Side-chain replacements in a minibinder against a fungal NAD(P)-binding protein

Target, an NAD(P)-binding protein from leotiomyceta, possibly a single domain: MPQTTILITGANRGLGLGLLTRYLSLPSHTLIACVRSPTHPTSLSLTTLPRGPNSTLIVLKLDTSISSDAAAAVREIREKYGVAHLDVVIAAAGICTACPKVAEVDIEELKGHMDINLHAVVALYQATREMLKESKRKGGPMFVAIGSTAGCLGSQPNMPNGLHGPSKAALNWLTIRINAEDEWLNGFVMVPGWVKTDLGIAGAEMLGMDEAATEKMMIGVDESCDGMVRVLGEAMKETHVGRMVSCRGRVMGW

Starting binder: MSRAERLYEVLRKSPGPGQLLDELMRAWFEVADSGEDPDLAERLREQLGALAEAINMRHRASR

This is the structural model for those sequences.
């Protein structure tokens, strides 16, 4: 079986790590884990992840705050590691360092959020586009942004979110545009569910949610990551692509 | 201690409060979009507000 090649940014933590772990456990997969700092303990620990038969892991530096890093990473996987194509690119890196009212937004912090959550994703798309075009994946290659309903224009909760929110709205718009412009590429936004991690459970406890509400609203870490892998395997232009899609395959509004 | 202050204590030790914000935002969106449980939607909105304040407290502490 030919190798399936997947590149994931933000791969040493959170959703990126969960997706990396699942894909790496499959046979005949080449995973390119892009991390801000390859020498950080969470990046070093990636080398101990279980690997499926004939599967390999490449760990590379990609600091989303450095606009040239995406191109450098692509050059490295092609020239040093002999990787000829990419089947899936997952942009999972992102920040939210403050939630101000719009009247209180620091413009430089807004620029910083746009740099990480939007500009870096565009740079990644541009850098990986030609390698994605070489894919022989049935159904076409995929460019997937890990997004947020915080970017939805049609429905917003009454809360401050003046840095993260606009960056996610812009990401949604650009992902739709990428999908429309590259008819050979499947571009879409993936939105994870509310996950039973220590932080998620602490959040639910602070809400005072009863057991029934918790079971309805939250899912396990394994269920969330397994669901996202399944959706990525099943995604089609006609059903999911160019949309915002949950880990359970539900197409969501803007 | 307020809900935001308690959540801030958990967040100081966690690497990614933005992911929790995204997850709670999605939970709120699904409940609000359905229209079937407005009390739950309001409780989720309140916790989104508390999380936003906890993120802001963490931000101020890092300056």
């Amino acid at each position: 079986m030919p190798q399936t090649t997947i590149l994931i940014t933000g791969a040493n933590r959170g959703l990126g790590l969960g997706l990396l772990t699942r894909y790496l456990s499959l046979p005949s997969h080449t995973l390119i884990a892009c991390v801000r700092s390859p020498t950080h303990p969470t990046s070093l620990s990636l080398t101990t992840l279980p690997r499926g038969p004939n599967s390999t892991l490449i760990v590379l530096k990609l600091d989303t705050s450095i606009s040239s890093d995406a191109a450098a990473a692509v050059r490295e996987i092609r020239e040093k590691y002999g990787v000829a194509h990419l089947d899936v690119v997952i942009a999972a890196a992102g920040i939210c360092t403050a939630c101000p009212k719009v009247a209180e937004v620091d413009i430089e912090e807004l620029k910083g959020h746009m740099d990480i959550n939007l500009h870096a994703v565009v740079a990644l798309y541009q850098a990986t586009r030609e390698m994605l075009k070489e894919s022989k994946r049935k159904g076409g290659p995929m460019f997937v942004a890990i997004g947020s309903t915080a970017g939805c224009l049609g429905s917003q909760p009454n809360m401050p979110n003046g840095l993260h929110g606009p960056s996610k709205a812009a990401l949604n718009w650009l992902t739709i545009r990428i999908n429309a412009e590259d008819e050979w590429l499947n571009g879409f936004v993936m939105v994870p569910g509310w996950v039973k991690t220590d932080l998620g459970i602490a959040g639910a406890e602070m809400l005072g949610m009863d057991e029934a509400a918790t079971e309805k609203m939250m899912i396990g870490v394994d269920e969330s990551c397994d669901g996202m892998v399944r959706v990525l395997g099943e995604a089609m232009k006609e059903t999911h692509v160019g949309r915002m899609v949950s880990c359970r395959g539900r197409v969501m509004g803007w | 201690m307020s809900r935001a202050e308690r959540l801030y204590e958990v967040l100081r030790k966690s690497p990614g409060p933005g992911q929790l914000l995204d997850e709670l935002m999605r939970a709120w969106f699904e409940v609000a979009d359905s229209g079937e449980d407005p009390d739950l939607a309001e409780r989720l909105r309140e916790q989104l507000g508390a999380l936003a304040e906890a993120i802001n407290m963490r931000h101020r502490a890092s300056r």

In the starting complex, the binder's second helix lay across the target's S148, T149, P157 and W194. Its first helix met target residues L199 to M206, and its third reached the loop around target C99. All complexes were modelled, so the outcomes are predictions rather than measurements.

Each step was compared with the template, the best design so far. Replaced residues are the binder's, and the partners they touch are the target's.

Step 1. The replacements were R to M at position 6, L to V at 21, N to G at 56 and R to Q at 63. R6 had touched M206, L21 lay against H164, N56 hydrogen-bonded to the C99 backbone, and R63 paired with E109. The variant ranked far lower and was dropped. It could not be placed reliably on the target. Losing polar links may have contributed, but no single replacement could be blamed.

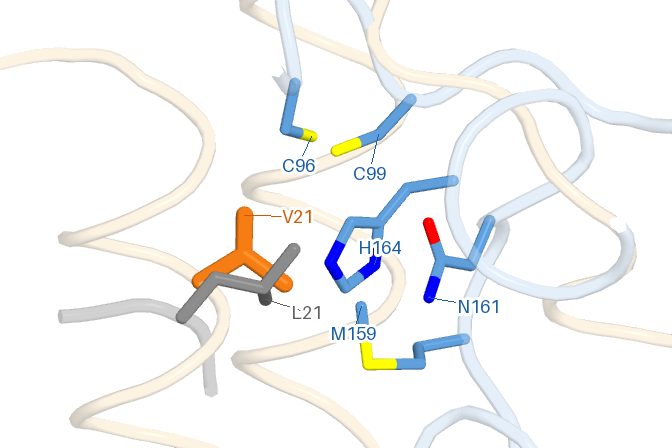
L to V at 21, overlaid on the template's pose near target C96, C99 and H164, with the old side chain gray, the new orange and target residues blue. Throughout, dashed lines are the polar contacts of just the one model drawn; a bond that most other predictions lack is treated as absent in the text.

Step 2. L to W at position 7 changed a first-helix residue that only grazed G203 and M206. The modelled interaction got stronger, and this became the template. Tryptophan rested against both residues, probably because its broad ring could cover the surface left open by the target's glycine.

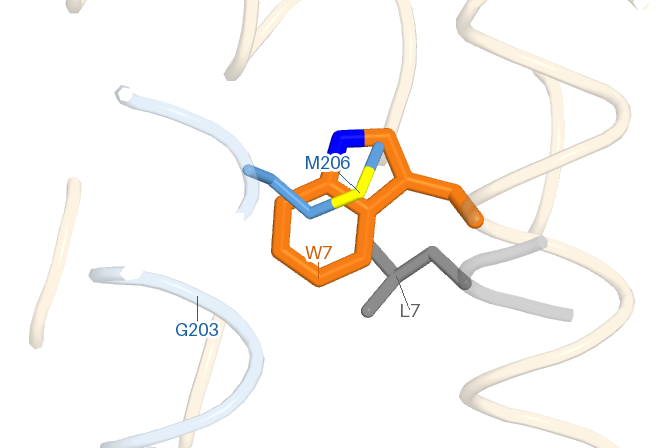
L to W at 7, beside target G203 and M206.

Step 3. F to Q at position 29 removed a second-helix ring touching T149, C152, S155, M252 and G253. The variant scored level with the template, which was kept. Glutamine retained only T149, suggesting that the ring's many contacts added little.

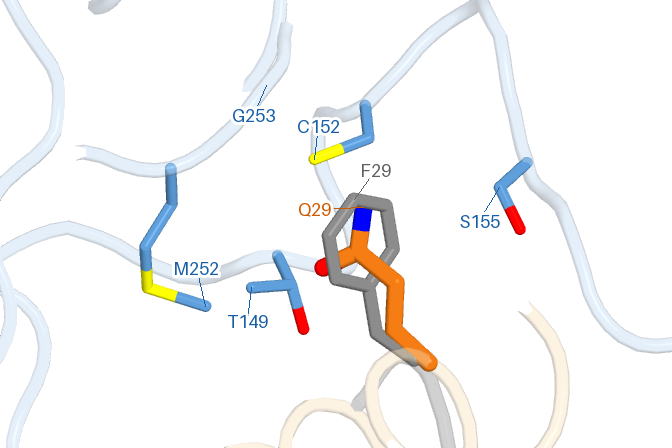
F to Q at 29, with target T149, C152, S155 and M252.

Step 4. L to Q at position 21 altered a second-helix residue loosely surrounded by C96, C99, M159, N161 and H164. This ranked lower and was discarded. Glutamine had the same faint contacts, so a polar amide may have been sheltered from water without gaining a hydrogen bond.

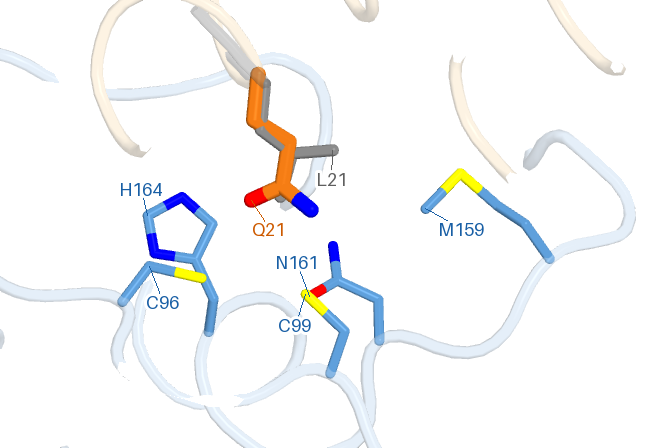
L to Q at 21, among target C96, C99, M159, N161 and H164.

Step 5. L to S at position 48 shortened a third-helix side chain resting on P157 and M159. The modelled interaction weakened, and leucine stayed. Serine reached only M159 and was probably too small and polar to cover this hydrophobic patch.

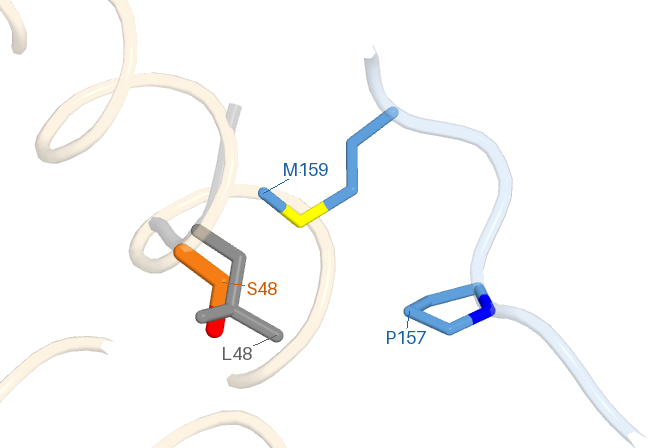
L to S at 48, facing target P157 and M159.

Step 6. L to M at position 24 came with W to M at 28, both in the second helix. L24 had touched W194, while W28 spanned S155, Q156 and P157. The pair scored below the template and was rejected. M24 kept its partner, but M28 held only P157. The loss of a flat ring along the target loop was a plausible cause, though untested alone.

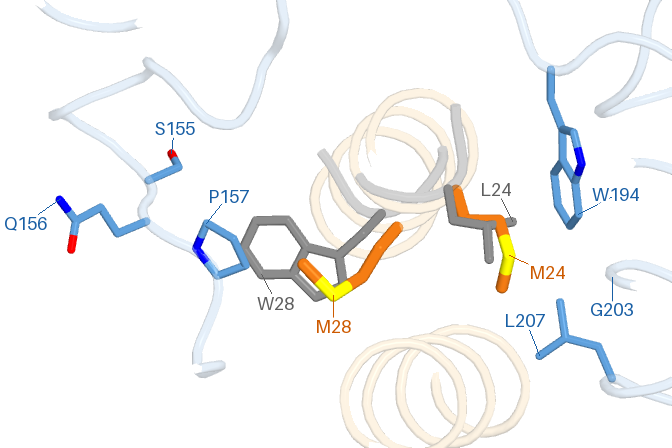
W to M at 28 and L to M at 24, with target S155, Q156, P157 and W194.

Step 7. G to D at position 16 was combined with I to M at 55. G16, in a loop, had brushed L199, and I55, in the third helix, touched A98 and C99. By the model the variant was more likely to bind, and both replacements were carried forward. D16 formed a salt bridge with target R13, while M55 reached C96 and C99. The charge pair, the flexible methionine's fit between the cysteines, or both could have helped.

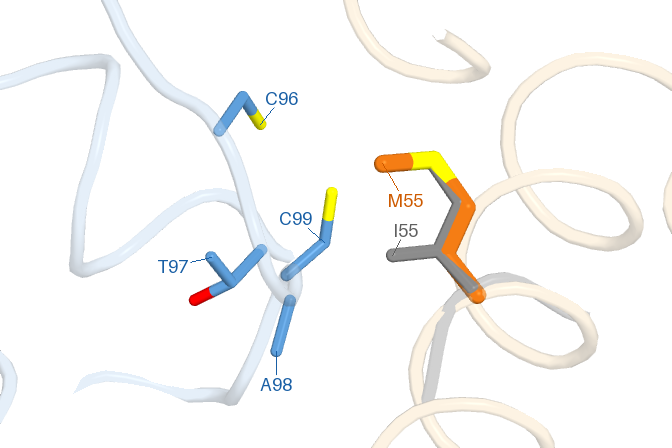
I to M at 55, beside target C96, T97, A98 and C99.

Step 8. L to Y at position 24 accompanied F to V at 29. L24 had leaned on W194, and F29 on T149, C152, S155 and M252. The design ranked lower, leaving the template unchanged. Y24 hydrogen-bonded to W194 and the backbones of G200 and A204, while V29 touched only P157. Binder L20 lost L199, hinting that the new bonds came at the expense of nearby packing. Valine's poor helix propensity may also have mattered.

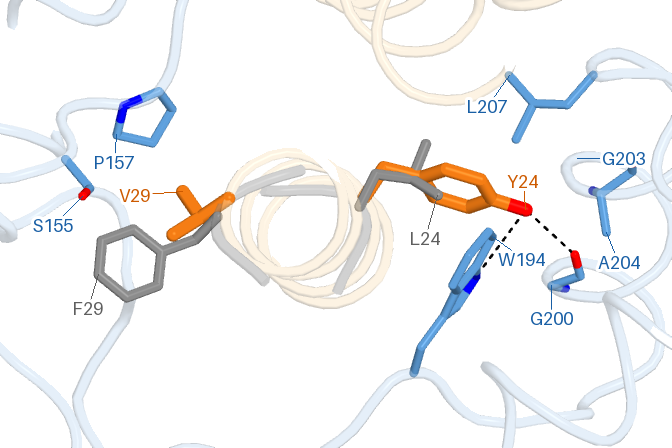
L to Y at 24 and F to V at 29, with target P157, W194, G200 and A204.

Step 9. This step made V to L at position 10, M to H at 25, D to E at 33 and R to S at 45. V10 had skimmed L199, A202 and M206, and M25 touched A150, P157 and M159. D33 had no stable partner, and R45 hydrogen-bonded to the N158 backbone. The set was expected to enhance affinity and entered the template. L10 settled against A202 and M206, and H25 hydrogen-bonded to T149 and the A150 backbone. E33 merely approached G253, and S45 kept the N158 bond. Histidine's combination of packing and polar contacts may have helped, but its share was not isolated.

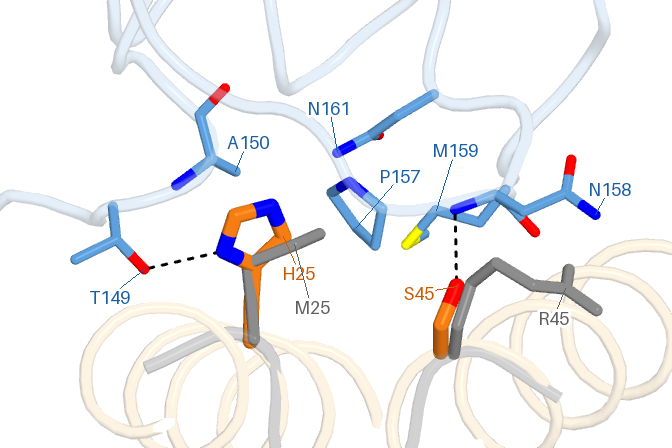
M to H at 25 and R to S at 45, with target T149, A150, P157 and N158.

Step 10. L to F at position 51 changed a third-helix residue with no lasting target contact. It scored above the template and was adopted. Phenylalanine had no steady partner either, so direct contacts did not explain the gain. Binder R26 acquired a hydrogen bond to the V191 backbone, perhaps through a shift in the binder's own packing.

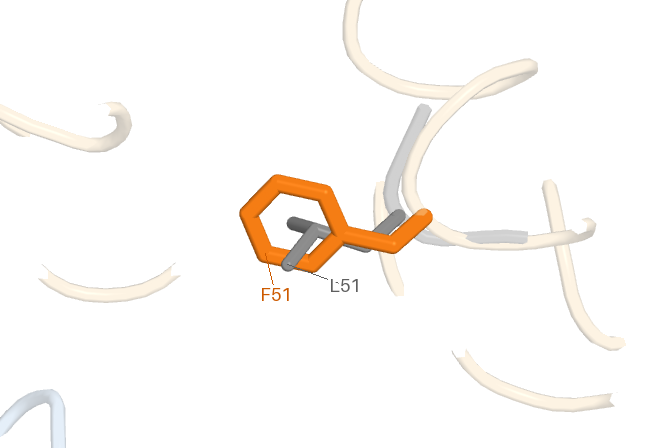
L to F at 51, with no target residue near enough to draw.

Step 11. The replacements were Q to Y at position 19, H to S at 25, L to Y at 40 and L to K at 44. Q19 had grazed target G14 and L15, H25 engaged T149, A150 and P157, L40 brushed M217, and L44 touched L207. The variant fell far below the template and was abandoned. The model found no dependable arrangement for it. Removing the histidine ring or putting a charge beside L207 might have been responsible.

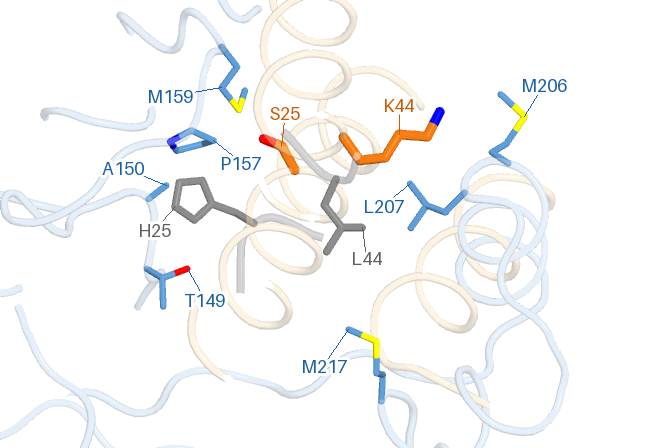
H to S at 25 and L to K at 44, overlaid on the template's pose near target T149, A150, P157 and L207.

Step 12. S to R at position 14 joined D to R at 22, E to L at 23 and E to K at 30. S14 had skimmed L199, and D22 hydrogen-bonded to S148 and H164. E23 lay along G193 to V195, bonding to the V195 backbone, and E30 paired with R250. The modelled interaction became much weaker, and the set was dropped. R14 touched L199, R22 touched S148 and L23 touched W194, while K30 hardly reached the target. All those earlier polar links were gone, suggesting that the second helix's acidic groups mattered collectively.

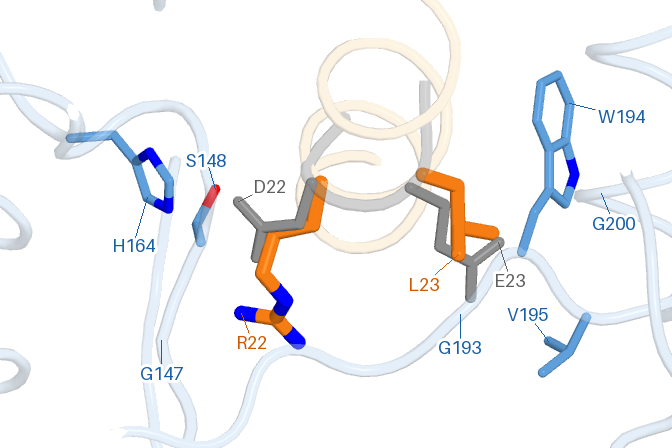
E to L at 23 and D to R at 22, with target S148, H164, W194 and V195.

Step 13. E to K at position 23 was paired with S to L at 45. The old residues had hydrogen-bonded to the backbones of V195 and N158, respectively. This ranked much lower and was not retained. K23 found a salt bridge with D198, and L45 touched P157 and N158, but both backbone bonds vanished. The new contacts apparently could not compensate, and the binder's first helix also lost contact with G203 and A202.

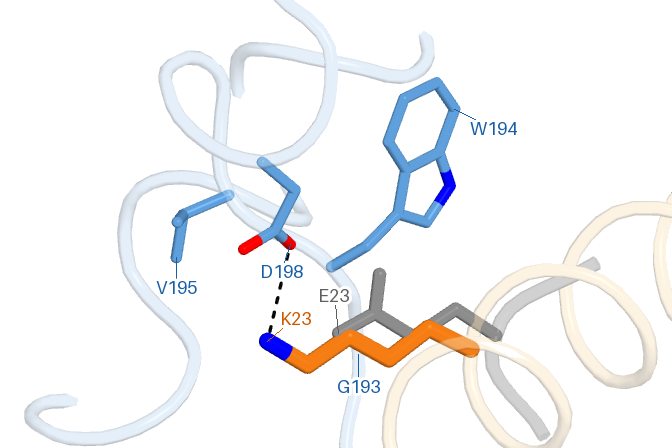
E to K at 23, with target G193, W194, V195 and D198.

Step 14. The changes were L to K at position 10, G to D at 18, D to W at 22 and L to I at 24. L10 had touched L199 and A202, G18 grazed C96, D22 bonded to S148 and H164, and L24 met W194. The combination was predicted to reduce affinity, so the template stood. K10 shifted to M206, D18 touched C96, and I24 added L207. W22 spread from C96 to H164 but lacked aspartate's hydrogen bonds, possibly a poor exchange.

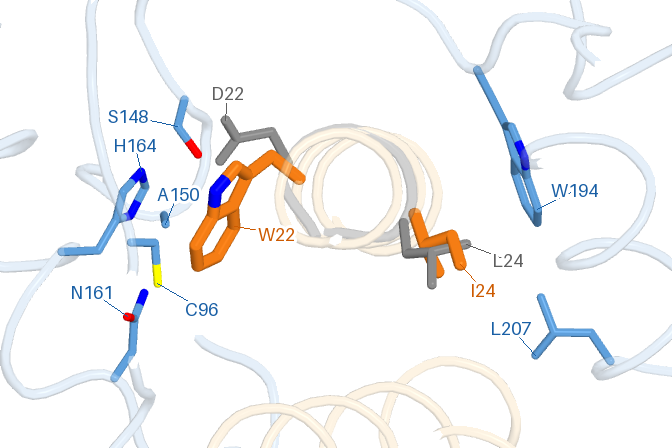
D to W at 22 and L to I at 24, with target C96, S148, H164, W194 and L207.

Step 15. R to S at position 43 trimmed a third-helix residue at the fringe of L207. The ranking was essentially unchanged, and arginine was kept. Serine made no stable contact, consistent with a peripheral position.

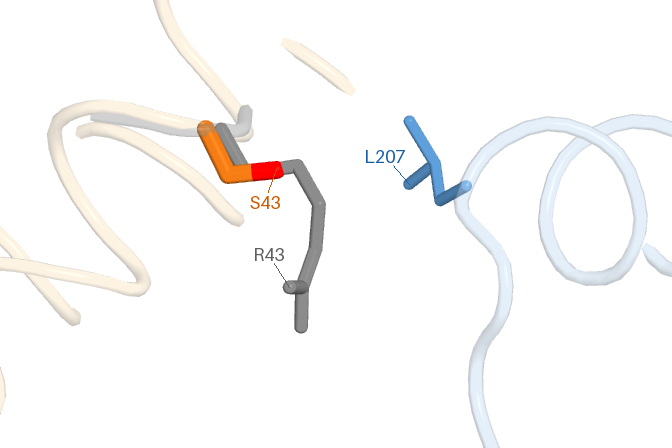
R to S at 43, near target L207.

Step 16. L to A at position 44 shrank a side chain resting on L207. The variant scored about the same and was not adopted. Alanine still touched L207, and binder L24 gained contact there, perhaps making up for the lost bulk. As in step 15, binder E23 lost its V195 hydrogen bond without evident cost.

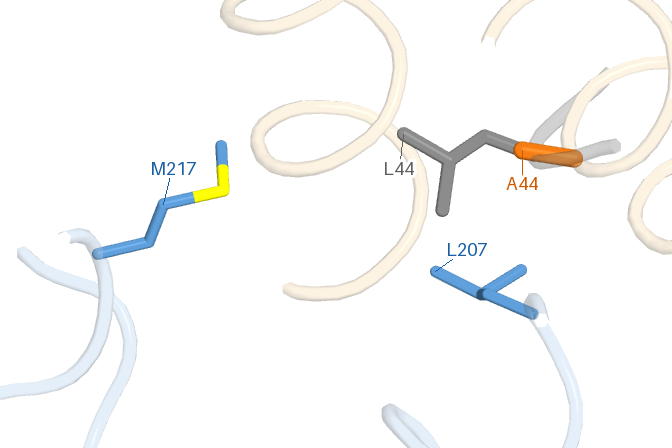
L to A at 44, with target L207 and M217.

The best design came from step 10 and ranked far above the start, carrying the replacements of steps 2, 7, 9 and 10.

Final binder: MSRAERWYELLRKSPDPGQLLDELHRAWFEVAESGEDPDLAERLSEQLGAFAEAMNMRHRASR

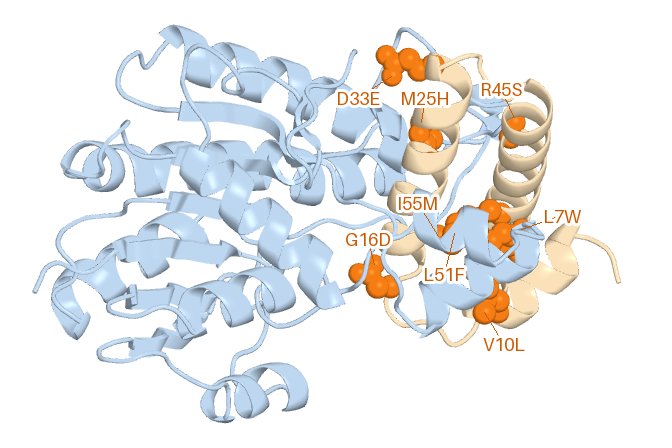
The final complex, with the target pale blue, the binder pale orange and side chains differing from the start as orange spheres.

The predictions favored a binder with a polar center and hydrophobic flanks. Single replacements supported tryptophan at binder position 7 over target G203 and M206, leucine at 21 and 48 near target M159, and phenylalanine at 51 away from direct contact.

Evidence from combined replacements was less certain. It favored acidic binder residues at 16, 22, 23 and 30, facing target R13, S148 and H164, V195, and R250, respectively. It also favored binder H25 against target T149, W28 along the target's P157 loop, leucines at 10 and 24, a hydrogen-bonding residue at 45, and M55 by the target's cysteines.

Binder positions 29, 43 and 44 tolerated glutamine, serine and alanine, respectively. The predictions argued against polar side chains at 21 or 48, and against giving up the second helix's acidic groups, even for residues that made more contacts.